The surface covered by the starting binder is a long helical stretch of an Hsp20/alpha crystallin family protein from Thermosphaera aggregans, where hydrophobic side chains are flanked by arginines and glutamates.

Target: MSFHDVFDRIRKRMRDLMEEFEAEIEEELTQTYSGVIQPLYTVTEYPDRYEVVLDLPYGDLNALSVKISDSTLKIECDLVKEIKFEKWSIHRNVSFKRYKVELKIPFDADISGAVITRDPKKHFIKVVFPKKK

Starting 88-residue minibinder: SLAQSLAIRALRKQLFGFIEKIMLAQMRGESADAYIAEAHSLIEQIGRIMGITQEQVDRLKDAVRRGDHDRFLDLLQQYLREYHRRQQ

The predicted pose of the binder on its target:
């Protein structure tokens, strides 16, 4: 067996070994990069209440999850379809599947009086917390 | 973690480059000592990230030093499979 034959065989083994774990790395990348984006939101304090407005373009408001527990407002919303942002860079291959955000609720907010309003035409939601007396 | 997996991938690519240089130097009758030292340093770095034992690291280094590239690749493949299994 010539040196050239041995060299090519070892190079092939090295190439095969490099390729063997690419699927595992892609799976780890997928798990780490869940396609989750934080929505744009604005929190406004008034004398008698807090208003949280979240912009959810392309959000499926029929699959909206709003959870209020302890001192946390948790909002999740799947998108109606997967969206890719390729315009910013030819090397950026990022796709988004859902919105997710967790916000701390002020201690003086009345959780039991919270009101949730949806605007599917303008693609936003509003969560209003009255203040405790 | 993903950062560790990406680091191992990059270090493996560099290591394999030095394996090729070792083989070519030996075929040309030239000293491979500098390339072996570089390969050993890369093996130590990969070993620390994978969390393998010093004995396992030394087996990889010895295989490279002896020019037993098939043994080196068998061991490396085994240790990488164990590492990726633990990432589950």
């Amino acid at each position: 067996m010539s040196f050239h034959d041995v060299f090519d065989r070892i190079r092939k083994r090295m190439r095969d070994l490099m390729e063997e774990f690419e699927a595992e790395i892609e799976e780890e990348l997928t798990q780490t990069y869940s396609g989750v984006i934080q929505p744009l939101y604005t929190v406004t304090e008034y004398p008698d209440r807090y208003e949280v407005v979240l912009d959810l373009p392309y959000g499926d408001l029929n699959a909206l999850s709003v959870k209020i527990s302890d001192s946390t407002l948790k909002i999740e919303c799947d998108l109606v379809k997967e969206i890719k942002f390729e315009k910013w860079s030819i090397h950026r291959n990022v796709s988004f599947k859902r919105y997710k955000v967790e916000l701390k609720i002020p201690f003086d907010a009345d959780i039991s009086g919270a009101v949730i309003t949806r605007d599917p035409k303008k693609h936003f939601i509003k969560v209003v917390f009255p203040k405790k007396k | 973690s993903l950062a560790q997996s990406l680091a191992i991938r990059a270090l493996r690519k560099q290591l394999f480059g030095f394996i090729e240089k070792i083989m070519l130097a030996q075929m040309r009758g030239e000293s491979a000592d500098a390339y072996i030292a570089e390969a050993h340093s890369l093996i130590e770095q990969i070993g620390r990230i994978m969390g393998i034992t010093q004995e396992q690291v030394d087996r990889l280094k010895d295989a490279v030093r002896r020019g037993d590239h098939d043994r080196f690749l068998d061991l490396l493949q085994q240790y990488l499979r164990e590492y990726h299994r633990r990432q589950q």

The binder meets this surface with helices 1 and 4. All structures here are computed, and every binding outcome is a prediction drawn from them, not a measurement. Each variant is made from the parent, the best design so far.

Problem: Would E20F/L24M be a gain or a loss for binding?

Solution: A large predicted loss. In helix 1, Phe20 gives up Glu20's salt bridge to target Arg11 and its contact with target Met14. Met24 only grazes target Phe3 and Phe7, where leucine packs. Either mutation could be responsible.

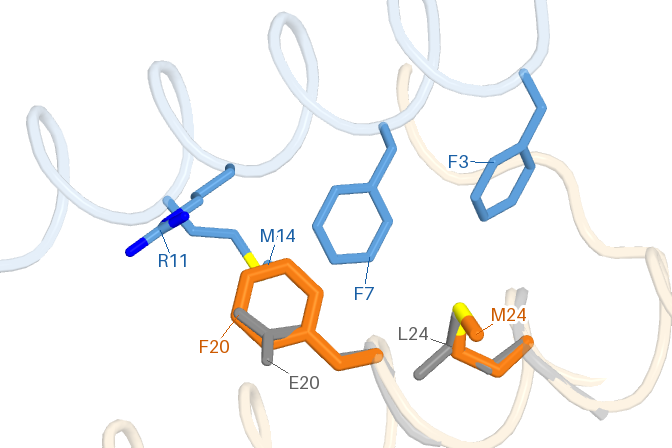
E20F/L24M near target Phe3, Phe7, Arg11 and Met14, with old side chains gray, new ones orange and target residues blue. Only one of the repeated predictions is pictured each time, with dashes for its possible hydrogen bonds; the discussion ignores those that don't recur across predictions.

Problem: Does E20Y/D70E improve recognition of the target?

Solution: No, predicted recognition worsens sharply. Binder Tyr20 also loses the salt bridge and target Met14, while Glu70 in helix 4 keeps aspartate's bridges to target Arg9 and Arg13. An aromatic ring may fit position 20 poorly.

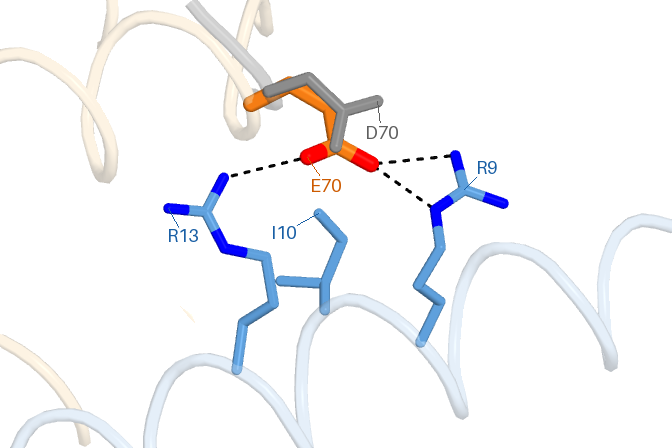
D70E beside target Arg9, Ile10 and Arg13.

Problem: Is binding diminished in the F16W/D74I variant?

Solution: Yes, greatly, by prediction. The parent's Phe16 rests on target Met14, Leu17 and Met18, and its Asp74 pairs with target Arg13. Added bulk or lost charge could hurt, but the variant cannot be placed reliably, so its contacts are unknown.

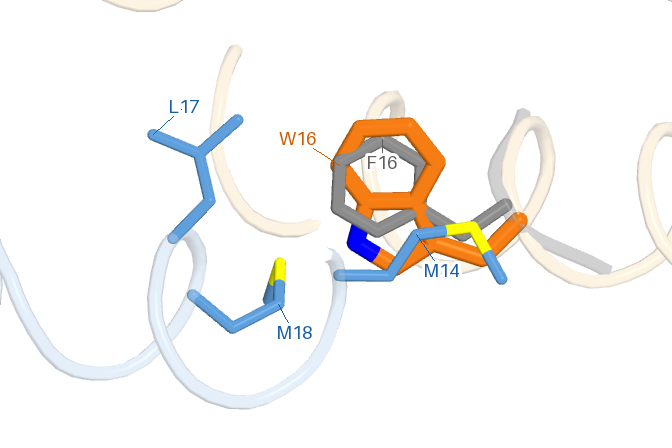
F16W overlaid on the parent's pose, near target Met14, Leu17 and Met18.

Problem: Is R9Y/R12M going to bind worse?

Solution: No, it is predicted to bind better, and becomes the parent. In helix 1, Tyr9 trades arginine's salt bridge to target Glu22 for a hydrogen bond, keeps target Ile25 and adds target Met18, Phe21, Tyr58 and Phe85. Binder Met12 keeps target Met18 and adds Phe21. This largely hydrophobic patch probably suits the new pair better than two charged arginines.

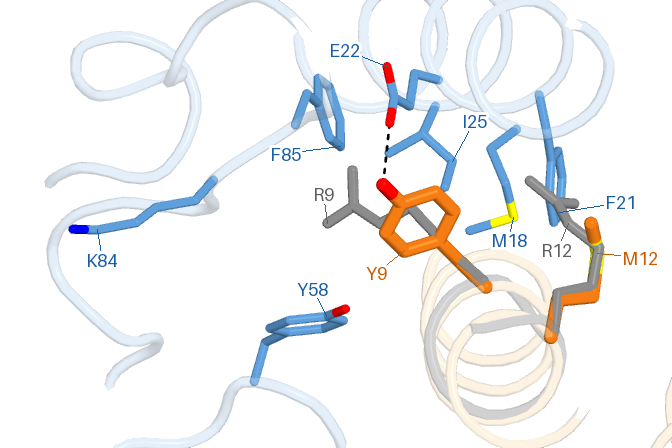
R9Y/R12M among target Met18, Phe21, Glu22, Ile25, Tyr58 and Phe85.

Problem: Which binds more tightly, E20I/Q77N or the parent?

Solution: Neither; the predictions look equivalent, and a tie leaves the parent in place. Binder Ile20 still contacts target Phe7, Arg11 and Met14, suggesting that fit matters more here than the salt bridge. The shorter Asn77 largely withdraws from target Leu17 and Glu20.

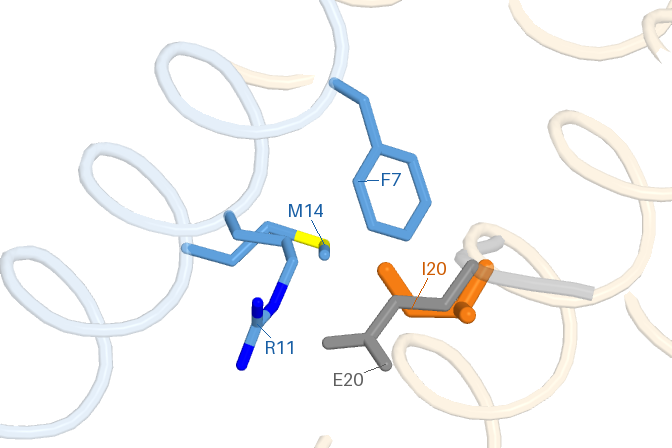
E20I against target Phe7, Arg11 and Met14.

Problem: Does L6I/L73F strengthen or weaken the complex?

Solution: It weakens the modelled complex. Binder residue 6 shifts from target Pro57 and Tyr58 to Ile37 and Phe96, and binder Tyr9 loses Tyr58 too. Phe73 retains leucine's partners, so the rearrangement around helix 1 may be the cause.

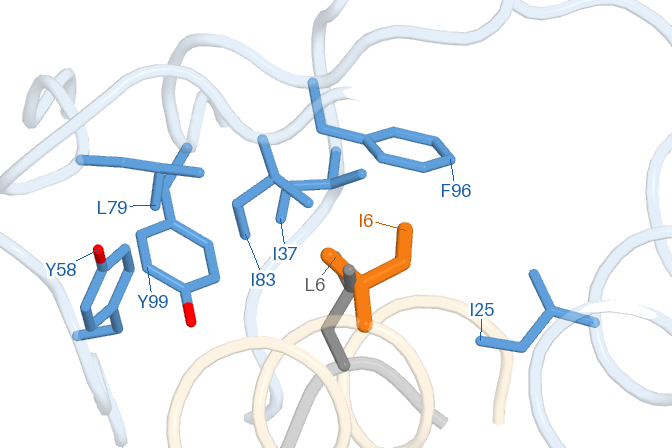
L6I near target Ile37, Tyr58 and Phe96.

Problem: Would Y9F/M12L be a gain or a loss?

Solution: Neither one, as computed. Both binder residues keep their packing partners, and Phe9 lacks the hydrogen bond to target Glu22. The ring therefore seems to matter more than its hydroxyl.

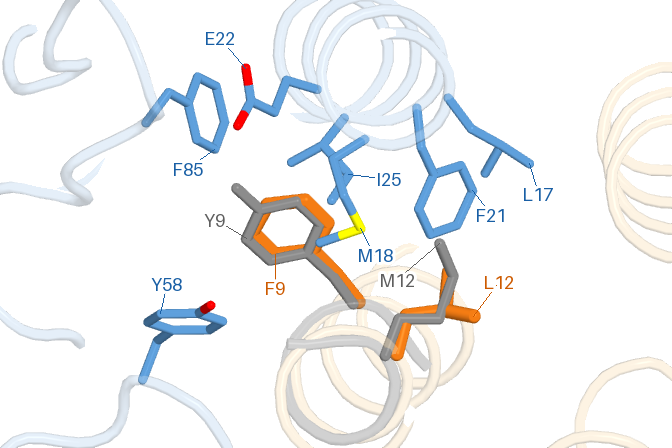
Y9F/M12L among target Met18, Phe21, Glu22 and Tyr58.

Problem: Does A10R/L24V confer improved recognition?

Solution: No; predicted recognition is unaffected. Binder Arg10 lies against target Tyr58, which alanine only brushes, while the smaller Val24 keeps target Phe7 but loses Phe3. The effects may cancel, or both may be minor.

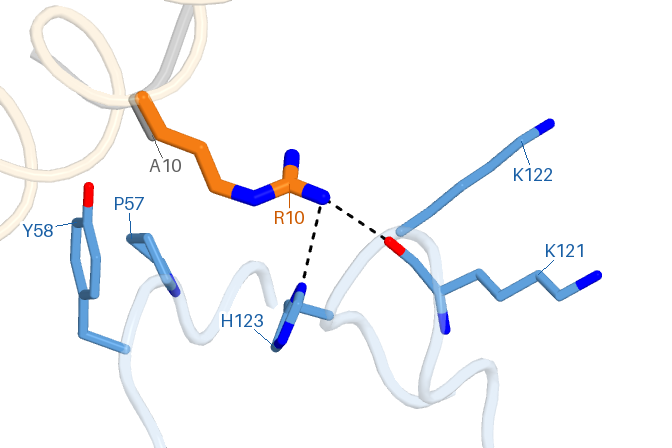
A10R near target Pro57 and Tyr58.

Problem: Is binding diminished in A10Y/M27Q?

Solution: No, it is expected to stay level. Binder Tyr10 reaches beyond alanine to pack against target Pro57, Tyr58 and His123 and hydrogen-bond to the Lys121 backbone. Gln27, like methionine, touches target Phe3. The extra contacts bring no evident benefit.

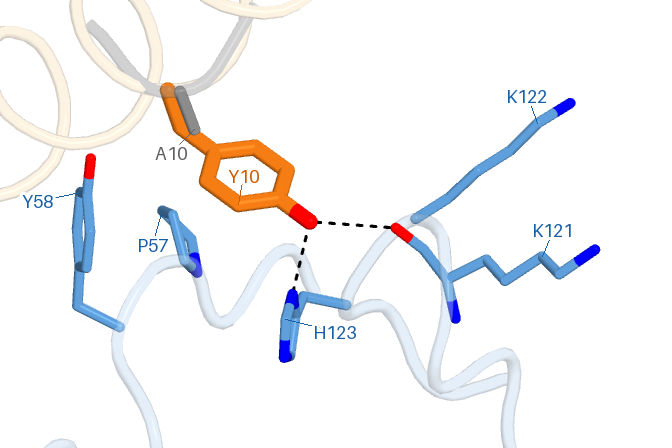
A10Y beside target Pro57, Tyr58, Lys121 and His123.

Problem: Is A3V/D70E going to bind worse?

Solution: Yes, worse in the model. Binder Val3 turns alanine's glancing contacts into packing with target Pro39, Leu40 and Tyr99. Glu70 keeps both salt bridges and adds target Ile10. These contacts do not explain the loss.

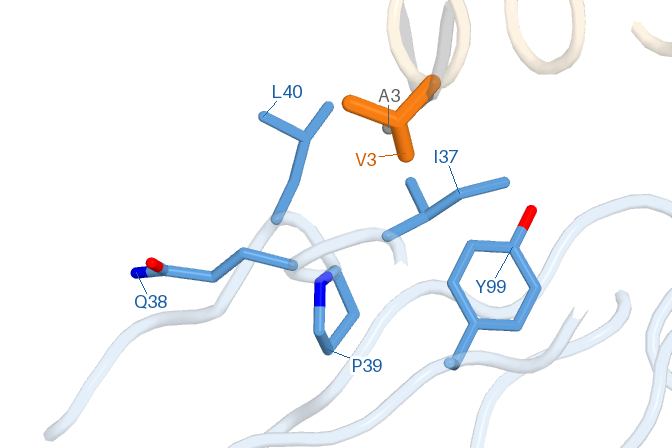
A3V near target Pro39, Leu40 and Tyr99.

Problem: Compare H69Y/Q77M with the parent: which binds more tightly?

Solution: Neither is predicted to lead. In helix 4, Tyr69 takes over histidine's contact with target Ile10. Met77 loses glutamine's hydrogen bond to target Glu20 and only skims target Leu17, again suggesting that this bond is dispensable.

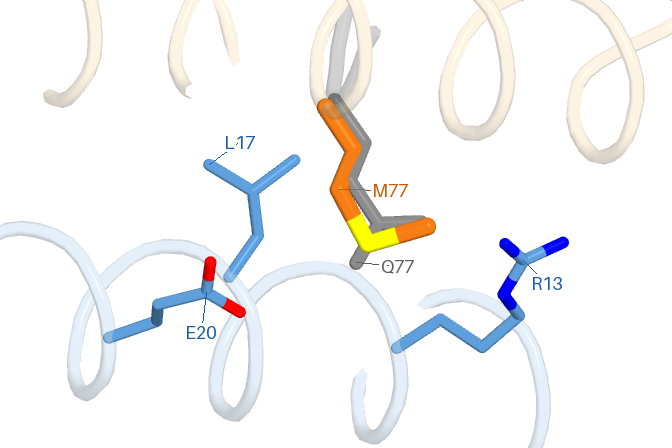
Q77M near target Arg13, Leu17 and Glu20.

Problem: Does L6M/R81K strengthen or weaken the complex?

Solution: It is predicted to weaken it. Binder Met6 keeps target Tyr58 but exchanges Pro57 for Tyr99. In helix 4, Lys81 fails to keep arginine's salt bridge to target Glu20, perhaps because its reach is shorter. Either change could account for the loss.

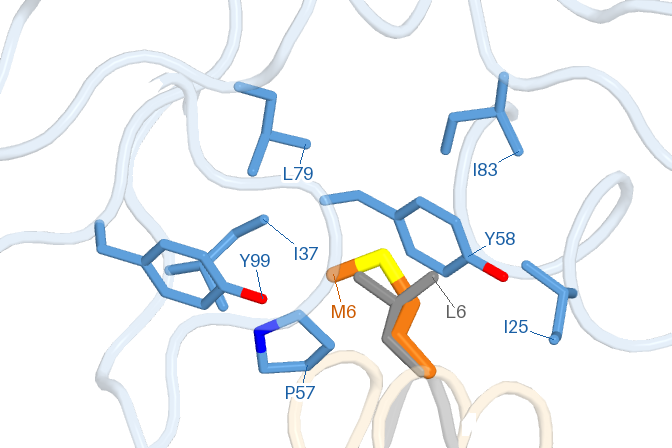
L6M among target Pro57, Tyr58 and Tyr99.

Problem: Would I8L/L76F be a gain or a loss?

Solution: Neither, by prediction. Binder Leu8 meets target Phe21 as isoleucine does. Phe76, though larger than leucine, hardly reaches target Leu17, so that contact may contribute little.

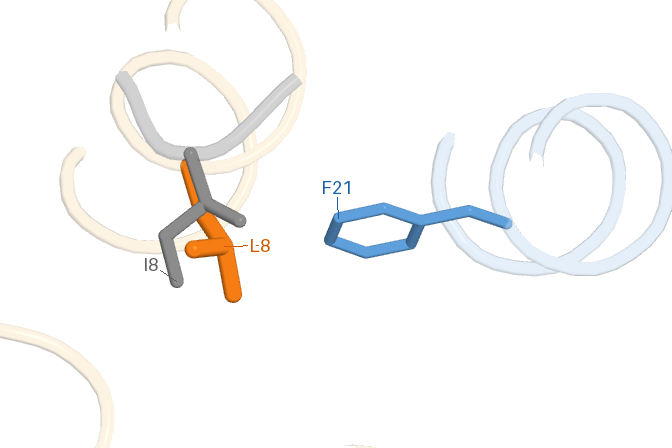
I8L beside target Phe21.

Problem: Does Q4D/H84R improve recognition?

Solution: No, computed recognition worsens. Binder Arg84 keeps histidine's contacts and adds a salt bridge to target Glu20, but Asp4 pulls away from target Leu40, and binder Ser5 and Met12 lose target Phe21. The lost packing may outweigh the new charge pair.

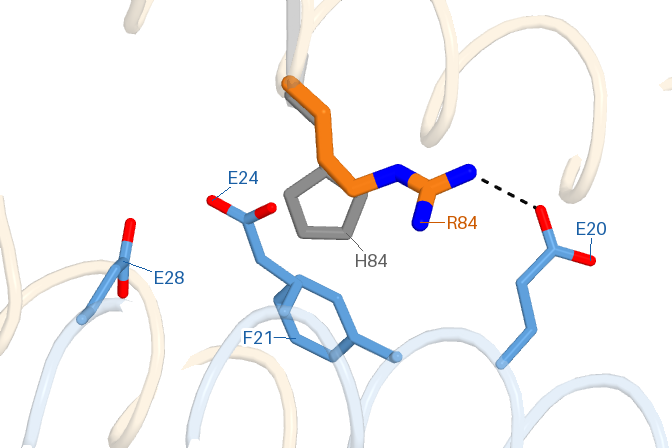
H84R near target Glu20, Phe21 and Glu24.

Problem: Is binding diminished in A10P/F16Y?

Solution: No; predicted binding is enhanced, and this variant becomes the parent. Binder Pro10 only brushes target Tyr58, and Tyr16 keeps phenylalanine's contacts with target Met14 and Met18. Binder Ala3 settles against target Pro39 and Leu40, while a few other contacts lapse. Proline may reshape helix 1, but the contacts offer no clear explanation, and neither mutation is tested alone.

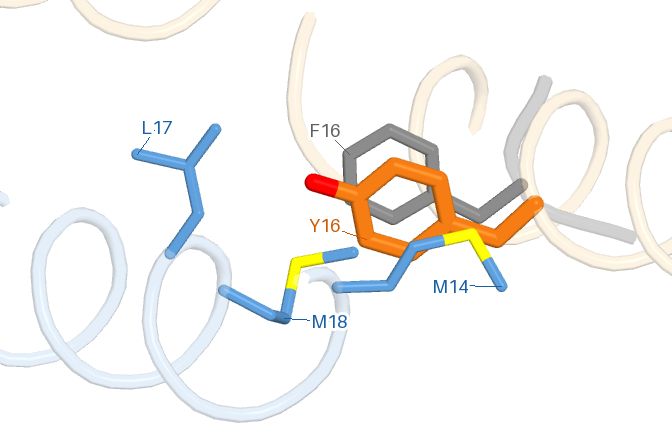
F16Y beside target Met14, Leu17 and Met18.

Problem: Is M23F/H84V going to bind worse?

Solution: No, about equally in the model. Binder Phe23 keeps target Phe3, Val6 and Phe7 but loses Ile10, and Val84 keeps target Glu24 but loses Phe21. A new hydrogen bond from binder Tyr16 to the backbone of target Met14 may compensate.

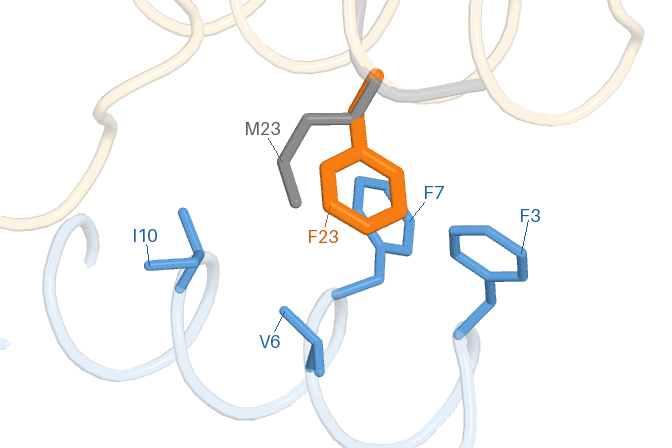
M23F among target Phe3, Val6, Phe7 and Ile10.

Problem: Which binds more tightly, L24D/L80K or the parent?

Solution: Neither; their predicted binding is similar. Binder Asp24 leaves target Phe3 and Phe7 to pair with Arg11, while Lys80 leaves target Leu17, keeps Phe21 and pairs with Glu24. Salt bridges to the charged flanks plausibly offset the lost leucine packing.

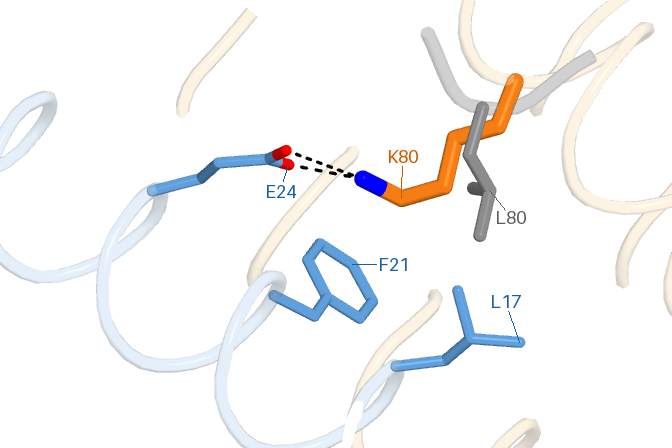
L80K near target Leu17, Phe21 and Glu24.

Problem: Does S1N/L73Q strengthen or weaken the complex?

Solution: It is expected to do neither. At the binder's tip, Asn1 grazes target Glu28 as serine does. Gln73 loses target Ile10 but retains Arg13 and Met14, so this site appears to tolerate a polar side chain.

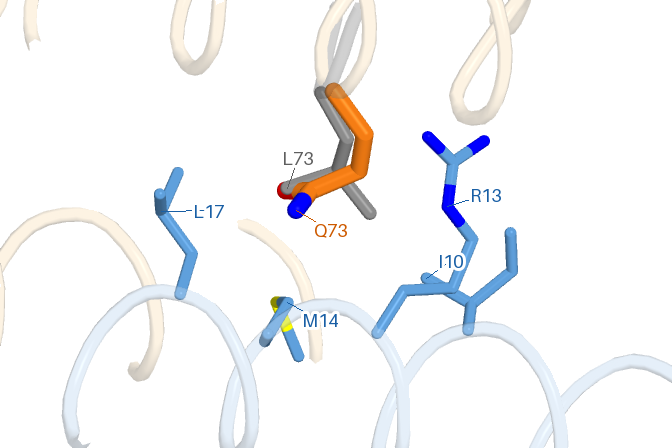
L73Q beside target Ile10, Arg13 and Met14.

The best design carries R9Y/A10P/R12M/F16Y and is predicted to bind far better than the start, with a confidently modelled interface.

Final sequence: SLAQSLAIYPLMKQLYGFIEKIMLAQMRGESADAYIAEAHSLIEQIGRIMGITQEQVDRLKDAVRRGDHDRFLDLLQQYLREYHRRQQ

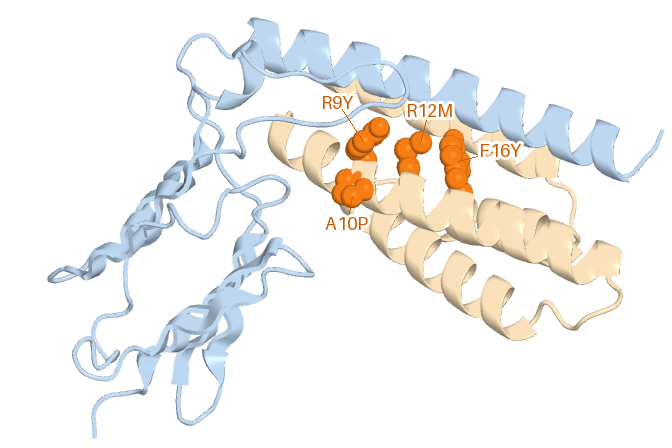
The final complex, with the target pale blue, the binder pale orange and the mutated side chains as orange spheres.

The predictions favor a binder that covers the target's hydrophobic stripe and pairs with the charges beside it. In helix 1, that means an aromatic ring at position 9 and methionine or leucine at 12, over target Met18 and Phe21, along with Pro10 and Tyr16 as a pair. Position 20 accepts glutamate or isoleucine, both of which reach target Met14. In helix 4, the favored design keeps Asp70 and Asp74 against the target's arginines, and Arg81 against target Glu20. Binder positions 23, 27, 69, 77 and 80 appear more forgiving.

The predictions argue against aromatic rings at binder position 20, and against replacing Leu6 or lengthening Asp70, although each of these changes is seen only alongside another. They also disfavor F16W/D74I and Q4D/H84R, and show that an added contact or salt bridge need not improve computed binding.